The target was a nuclear transport factor 2 family protein from Gemmatimonadaceae, possibly a single domain of it: MDQASEAAVVRTSRAAQNLAIAVGDTAQVSSYWTDDVEIRRGLGQLVVGRNAYLRLFVPDSVAVERGTALVYERAPTSVEVSAQWPLAYEAGEWIAHLGGVSGPAVIRGRYSAQWVKRGVRWLIRGEVYVALSCAGVGCSYAAAP

The starting design was a 75-residue minibinder: SLDDITDEDLAAFMKLFEKIMRRAGFGAEDVERFFRKLSKRHLKLLMMQFLKTVEEDLGEDEDAQRFLREYKRRR

The two are predicted to dock like this:
Amino acid sequence: MDQASEAAVVRTSRAAQNLAIAVGDTAQVSSYWTDDVEIRRGLGQLVVGRNAYLRLFVPDSVAVERGTALVYERAPTSVEVSAQWPLAYEAGEWIAHLGGVSGPAVIRGRYSAQWVKRGVRWLIRGEVYVALSCAGVGCSYAAAP
Amino acid sequence: SLDDITDEDLAAFMKLFEKIMRRAGFGAEDVERFFRKLSKRHLKLLMMQFLKTVEEDLGEDEDAQRFLREYKRRR
Repeated sequence: MDQASEAAVVRTSRAAQNLAIAVGDTAQVSSYWTDDVEIRRGLGQLVVGRNAYLRLFVPDSVAVERGTALVYERAPTSVEVSAQWPLAYEAGEWIAHLGGVSGPAVIRGRYSAQWVKRGVRWLIRGEVYVALSCAGVGCSYAAAP
Repeated sequence: SLDDITDEDLAAFMKLFEKIMRRAGFGAEDVERFFRKLSKRHLKLLMMQFLKTVEEDLGEDEDAQRFLREYKRRR
């Protein structure tokens, strides 16, 4: 397994998902998860399953109109691909932006993710998020992802 | 910065991005559909995130390094 090439795929997939979240392309957002993905959200809620997690990314038209929708970005600081198994570890920072990708950061934290390669596809099997700081209106939101 | 990204930069970025996504098992139609939903500003944001990824840890990926060298040469 060419670990550098596989890490490039994982990082590119994360970048694509960040943009899909920003533009509300829910089909693309969900395409990177396993159907049984498990997520520990930034304030501790457990979410199990692709469909359950996707609900958190469906654009809320009222929030969009008001400029209060949160847009999440995940910025990997490392990706490590296993030499032995079809697994990868991603760690990084996550940021909730108010009102769009260019809006102010109102919640920040760290996350990790386990990716699994199935066939030629790298899919996220699990994520752990922790909310570490907030600003302004961000302090009244439940952390997501 | 986003203001420094030219159409030539974007074309080269999109070509590399598609190659990597095709390696990941996405079809050409899937990648084209994704790009079609993006404004030019969103494409530039995606490219900037991708540049950070290339600069930080893809030193051995030949396609990514060629892209980075060409991007830097045009500047």

The site ran along a target helix, whose small side chains (A8, V9, T12, A15, A16) and larger L19 and V23 offered a mostly nonpolar surface. Target R11, D25, Q28, Y32 and R121 added charged and polar groups. Three binder helices and their loops covered this area. All structures and binding effects described here were a model's predictions, not measurements.

## Trial 1: D57N

Binder D57, in the third helix, formed a salt bridge with target R11. Set against the starting design, D57N was indistinguishable in predicted binding. N57 hydrogen-bonded to R11 and touched target A7 and A8, while binder H42 lost contact with target L19. A neutral amide apparently served as well as the charge. The edit was not kept.

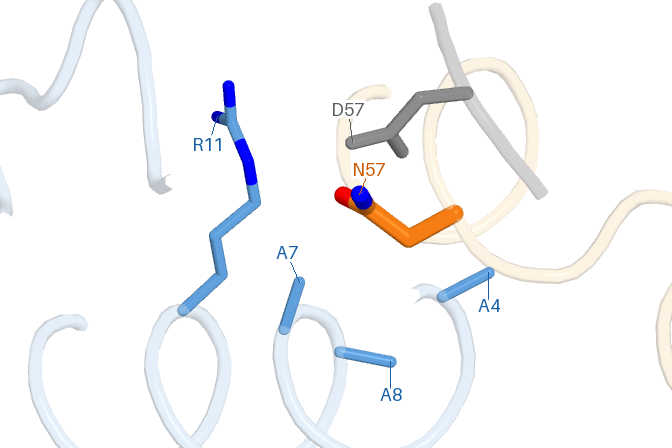
D57N near target A7, A8 and R11, with the old binder laid onto the new pose (old side chain gray, new one orange, target residues blue). Only one of the repeated predictions is pictured each time, with dashes for its possible hydrogen bonds; the text goes by what most predictions agree on, which may be fewer bonds.

## Trial 2: F17M + K37R

Binder F17, in the first helix, lay against target T12 and A16, and K37, in the second, paired with target D25. Under F17M + K37R, interaction was predicted to be disfavoured. The variant could not be placed reliably, so neither the loss of the ring nor the larger cation could be singled out.

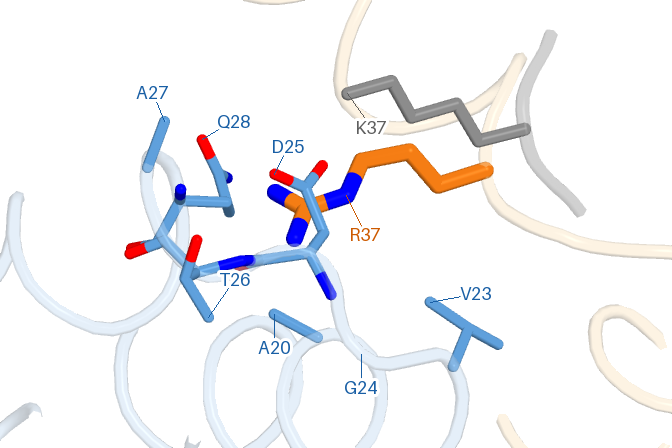
K37R near target V23, D25 and Q28, with the variant laid onto the earlier design's pose.

## Trial 3: M21L

Binder M21, in the first helix, touched target T12 and Y32. As a result of M21L, predicted affinity was lost, and no dependable pose emerged. Leucine is similarly nonpolar but shorter and branched, so methionine's reach and flexibility may have mattered.

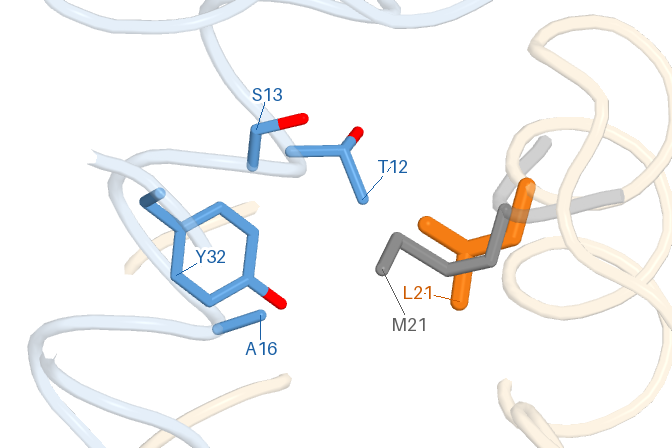
M21L near target T12, A16 and Y32.

## Trial 4: A24V

Binder A24, late in the first helix, only grazed target V9, V120 and R121. Compared with the parent sequence, A24V was inferior in modelled binding. Its placement was uncertain, but a side chain branched at the beta carbon could have crowded the site or destabilized the helix.

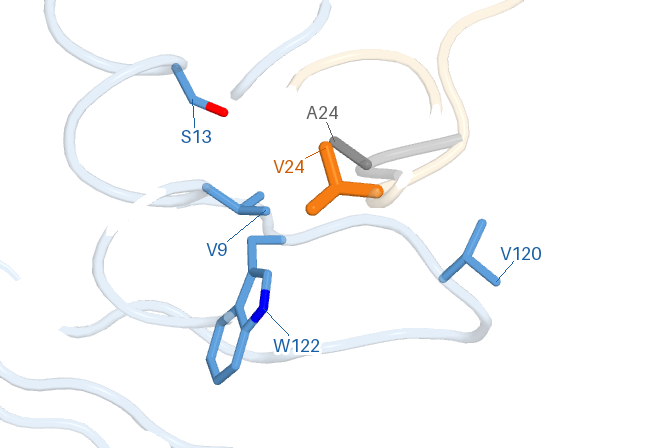
A24V near target V9, S13 and V120, with the variant laid onto the earlier design's pose.

## Trial 5: F26M

Binder F26, in the loop after the first helix, rested against target Y32 and R121. Under F26M, predicted interaction was essentially unaffected. M26 merely brushed target Q28 and Y32, suggesting that the ring's packing had contributed little. The parent sequence stayed unchanged.

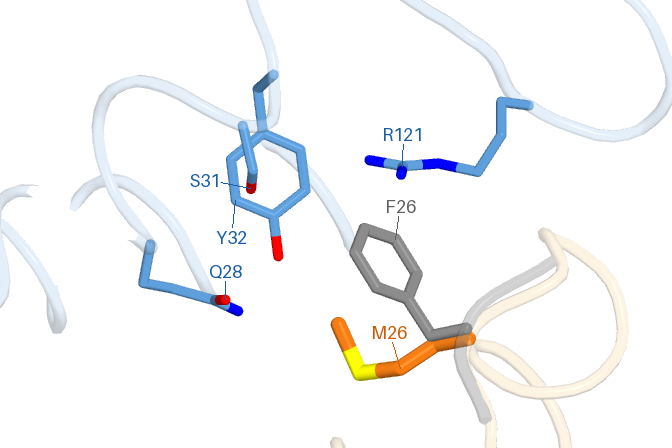
F26M near target Q28, S31, Y32 and R121.

## Trial 6: H42Y

Binder H42, in the third helix, touched target L19 and V23. With H42Y, computed affinity fell. No trustworthy pose was obtained, though the longer aromatic side chain may have been too large for this spot.

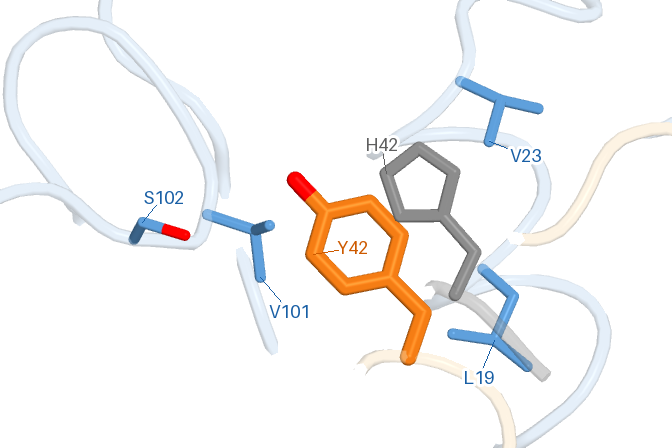
H42Y near target L19, V23, V101 and S102.

## Trial 7: I20V + D57N

Binder I20, in the first helix, met target V9 and T12, while D57 paired with target R11. Set against the parent sequence, I20V + D57N was far superior in predicted binding, and both edits were carried forward.

V20 retained both contacts, and N57 again touched target A7 and A8 and hydrogen-bonded to R11. Binder E56 now formed a salt bridge with R11, and binder T53 reached A8, although F17 lost target A16. Since D57N alone had been neutral, the gain probably required I20V, whether by itself or in cooperation. Removing one carbon may have let the helices settle differently against the target.

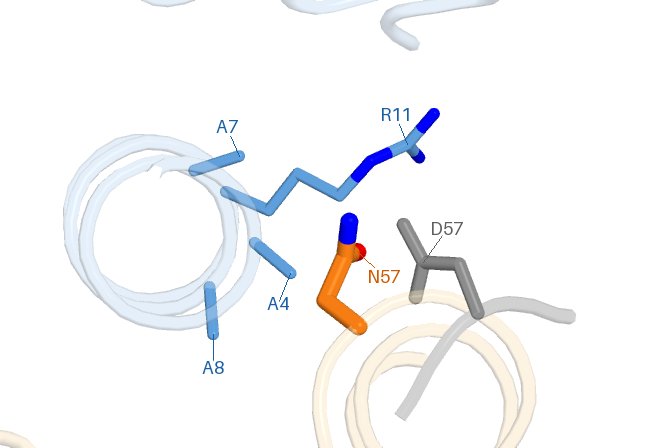
D57N near target A7, A8 and R11, with the old binder laid onto the new pose.

## Trial 8: T53N

Binder T53, in the third helix, now lay against target A8. Under T53N, interaction was predicted to be strongly disfavoured. The model found no convincing placement. Threonine offers a methyl group to a nonpolar neighbour, and a more polar amide may have been a poor substitute.

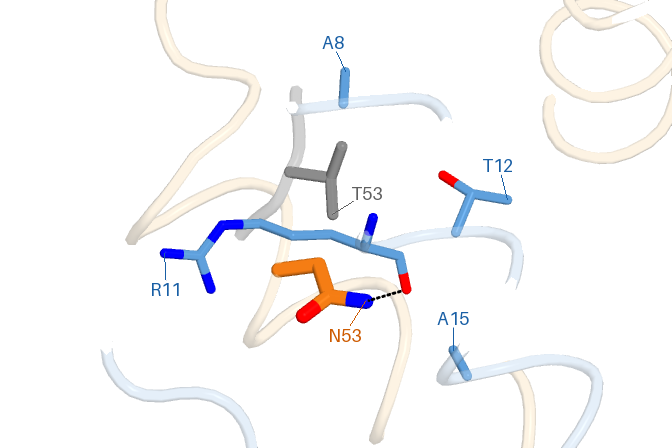
T53N near target A8, R11 and T12.

## Trial 9: N57T

Binder N57 touched target A7 and A8 and hydrogen-bonded to R11. As a result of N57T, much predicted affinity was lost, and the pose became unreliable. Threonine can accept a hydrogen bond, but its hydroxyl sits closer to the backbone and may not have reached R11.

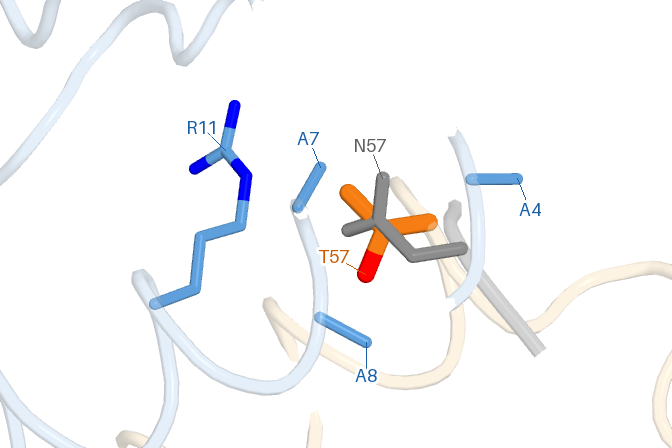
N57T near target A7, A8 and R11.

## Trial 10: F26K

Binder F26 still lay against target Y32 and R121. Compared with the parent sequence, F26K was far superior in modelled binding and was adopted. K26 kept contact with Y32 and hydrogen-bonded to target Q28 and S31, despite lying near the like charge of R121. Lysine combines a hydrocarbon stem with a hydrogen-bond donor at its tip. Those bonds, unavailable to phenylalanine or methionine, plausibly explained the gain.

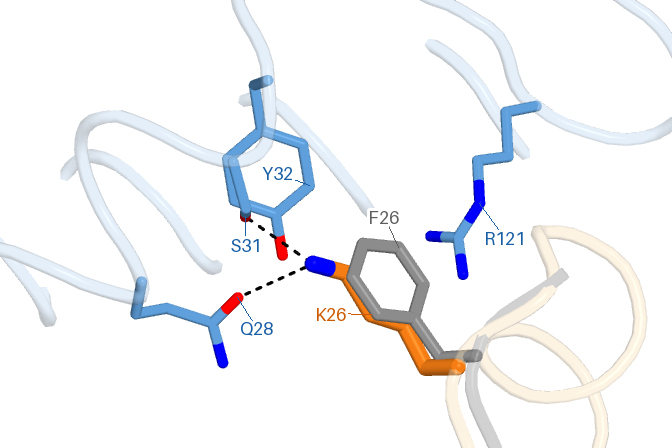
F26K near target Q28, S31, Y32 and R121.

## Trial 11: M21L + G25D

Binder M21 touched target T12 and Y32, and G25, in the following loop, made a backbone hydrogen bond to target R121. Under M21L + G25D, predicted interaction was strongly disfavoured, with no credible pose. M21L had already been unfavourable in an earlier parent sequence. Replacing glycine might also have strained the loop, but that effect was not isolated.

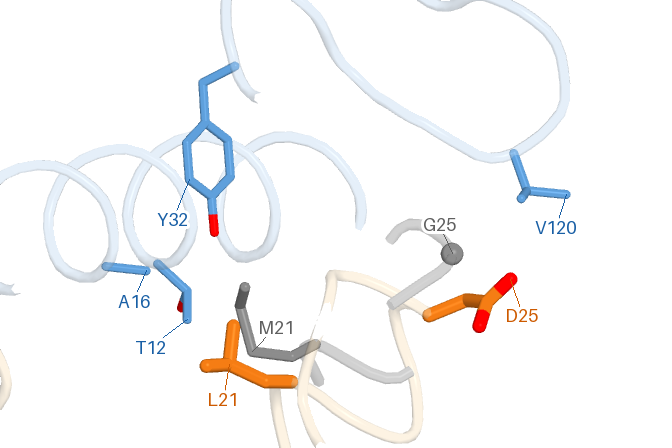
M21L + G25D near target T12, A16, Y32 and V120.

## Trial 12: R23W

Binder R23, in the first helix, hydrogen-bonded to target S5 and touched V9. As a result of R23W, predicted affinity was gained, and the variant became the parent sequence. W23 gave up the hydrogen bond but remained against V9. A broad nonpolar ring may have covered valine better than arginine did, although no new contact confirmed this explanation.

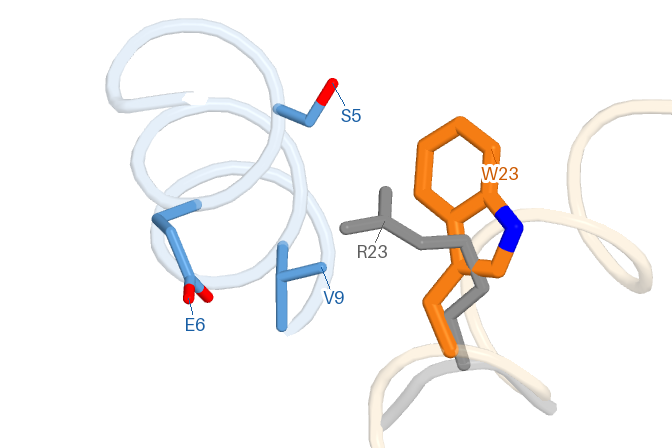
R23W near target S5, E6 and V9.

## Trial 13: Q49R

Binder Q49, in the third helix, touched target A15. Set against the parent sequence, Q49R was indistinguishable in computed binding and was not retained. R49 instead formed a salt bridge with target E73 and touched A75, while binder T53 gained contact with target R11. The cost of stripping water from the charges, or of leaving A15, may have offset these additions.

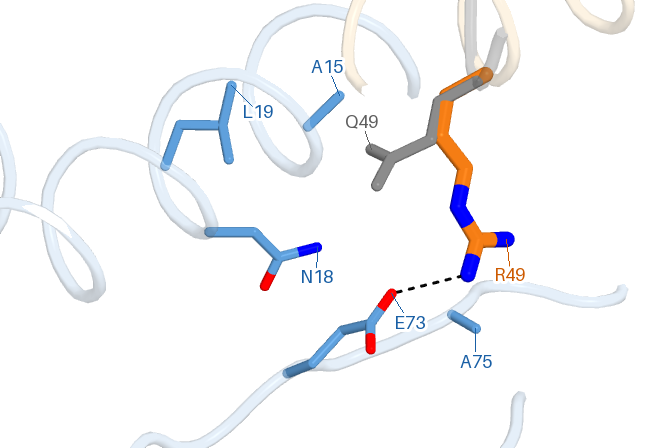
Q49R near target A15, E73 and A75.

## Trial 14: T53D

Binder T53 rested on target A8, near R11. Under T53D, modelled interaction was strongly disfavoured. D53 left A8 and formed a salt bridge with R11. Meanwhile, binder N57 lost its hydrogen bond to R11, G25 lost its bond to target R121, and K26 was no longer close to R121. The new ion pair apparently disturbed a better arrangement. Like asparagine, aspartate also lacked threonine's methyl group.

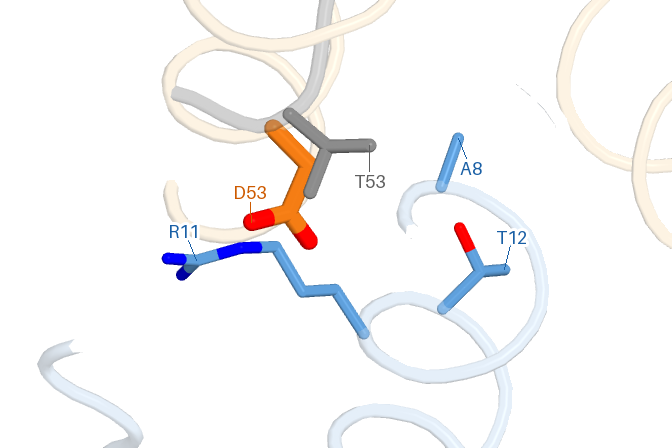
T53D near target A8, R11 and T12.

## Trial 15: N57I

Binder N57 touched target A8 and hydrogen-bonded to R11. With N57I, predicted affinity dropped sharply. Yet I57 touched target A4, A7, A8 and R11, while binder W23 reached target S5 and binder A24 reached V9. The wider packing apparently could not replace the hydrogen bond. Both isoleucine and threonine branch at the beta carbon, so shape may also have set them apart from asparagine and aspartate.

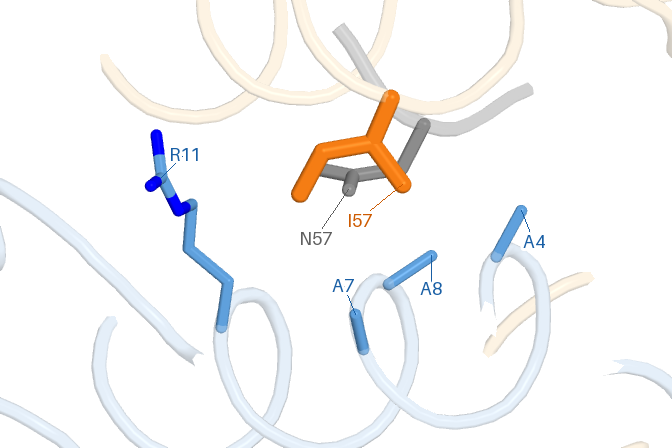
N57I near target A4, A7, A8 and R11.

## Trial 16: H42L

Binder H42 lay against target L19 and V23. Compared with the parent sequence, H42L was about equal in predicted binding, and histidine was retained. L42 touched only L19. Together with the tyrosine result, this suggested that moderate size mattered more here than histidine's particular chemistry.

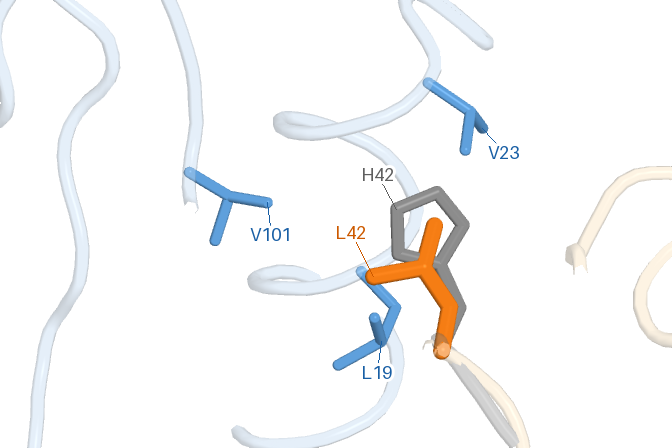
H42L near target L19, V23 and V101.

## Trial 17: A24I + L46F

Binder A24 lightly touched target V9, S13, V120 and R121, and L46, in the third helix, met target A15 and L19. Under A24I + L46F, interaction was predicted to be strongly disfavoured, and the placement was doubtful. Both edits added bulk. The earlier A24V result made isoleucine a suspect, but L46F could not be judged separately.

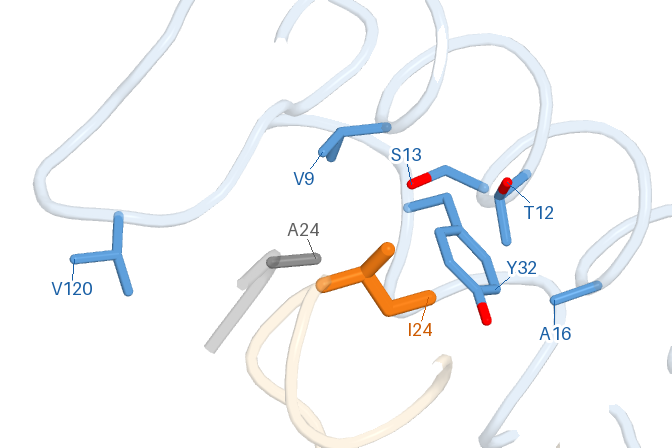
A24I near target V9, S13, Y32 and V120.

## Trial 18: V20Q + T53I

Binder V20 touched target V9 and T12, and T53 touched target A8. As a result of V20Q + T53I, much computed affinity was lost. Q20 kept only T12, I53 contacted R11 instead of A8, and binder F50 lost T12. Packing along the target helix seemed to have loosened, though either edit could have been responsible.

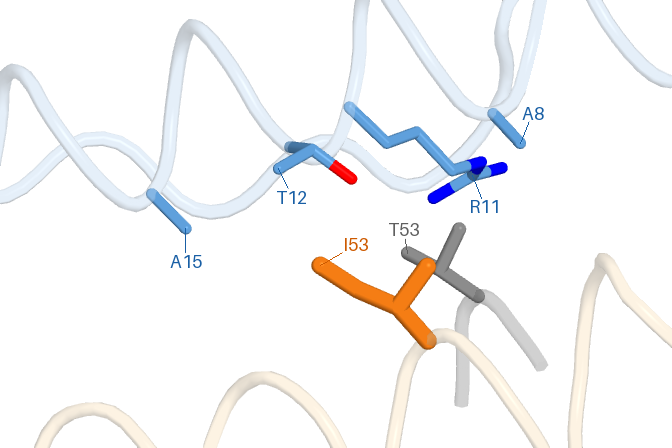
T53I near target A8, R11 and T12.

## The final design

The best design overall carried I20V + R23W + F26K + D57N: SLDDITDEDLAAFMKLFEKVMRWAGKGAEDVERFFRKLSKRHLKLLMMQFLKTVEENLGEDEDAQRFLREYKRRR

It was predicted to bind far better than the starting design, and its interface was modelled with confidence.

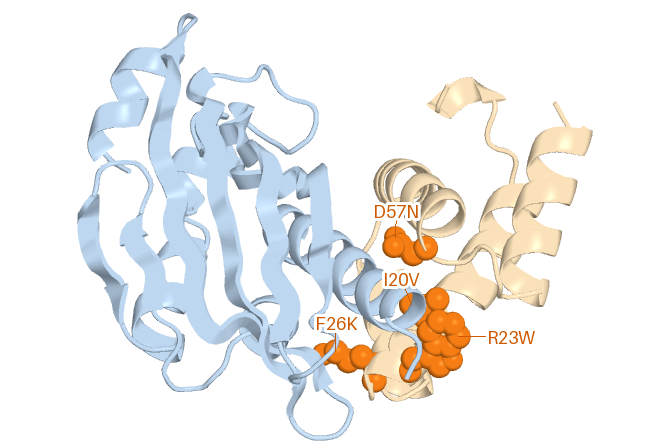
The whole final complex, with the target pale blue, the binder pale orange and side chains that differ from the start as orange spheres.

## What the predictions favoured

The predictions favoured closely fitted, mostly nonpolar cover for the target helix. Binder V20 and W23 lay over target V9, and M21 bridged T12 and Y32, with methionine preferred to leucine. Binder F17 and F50 also met T12, while F34, L38, H42 and L46 covered the stretch from A15 to V23, although most of these residues were never varied alone.

At the edges, the predictions favoured well-placed polar groups. Lysine at binder position 26 reached target Q28 and S31, beside the backbone bond from G25 to target R121. Target R11 was held by binder E56 and N57, with T53 resting on neighbouring A8. Binder K37 paired with target D25, and R41 hydrogen-bonded to target S102.

The changes to avoid, on these predictions, were branched bulk at binder position 24, tyrosine at 42, asparagine or aspartate at 53, and threonine or isoleucine at 57. Neither an added salt bridge nor wider packing guaranteed better predicted binding, particularly when it came at the expense of the hydrogen bond to target R11.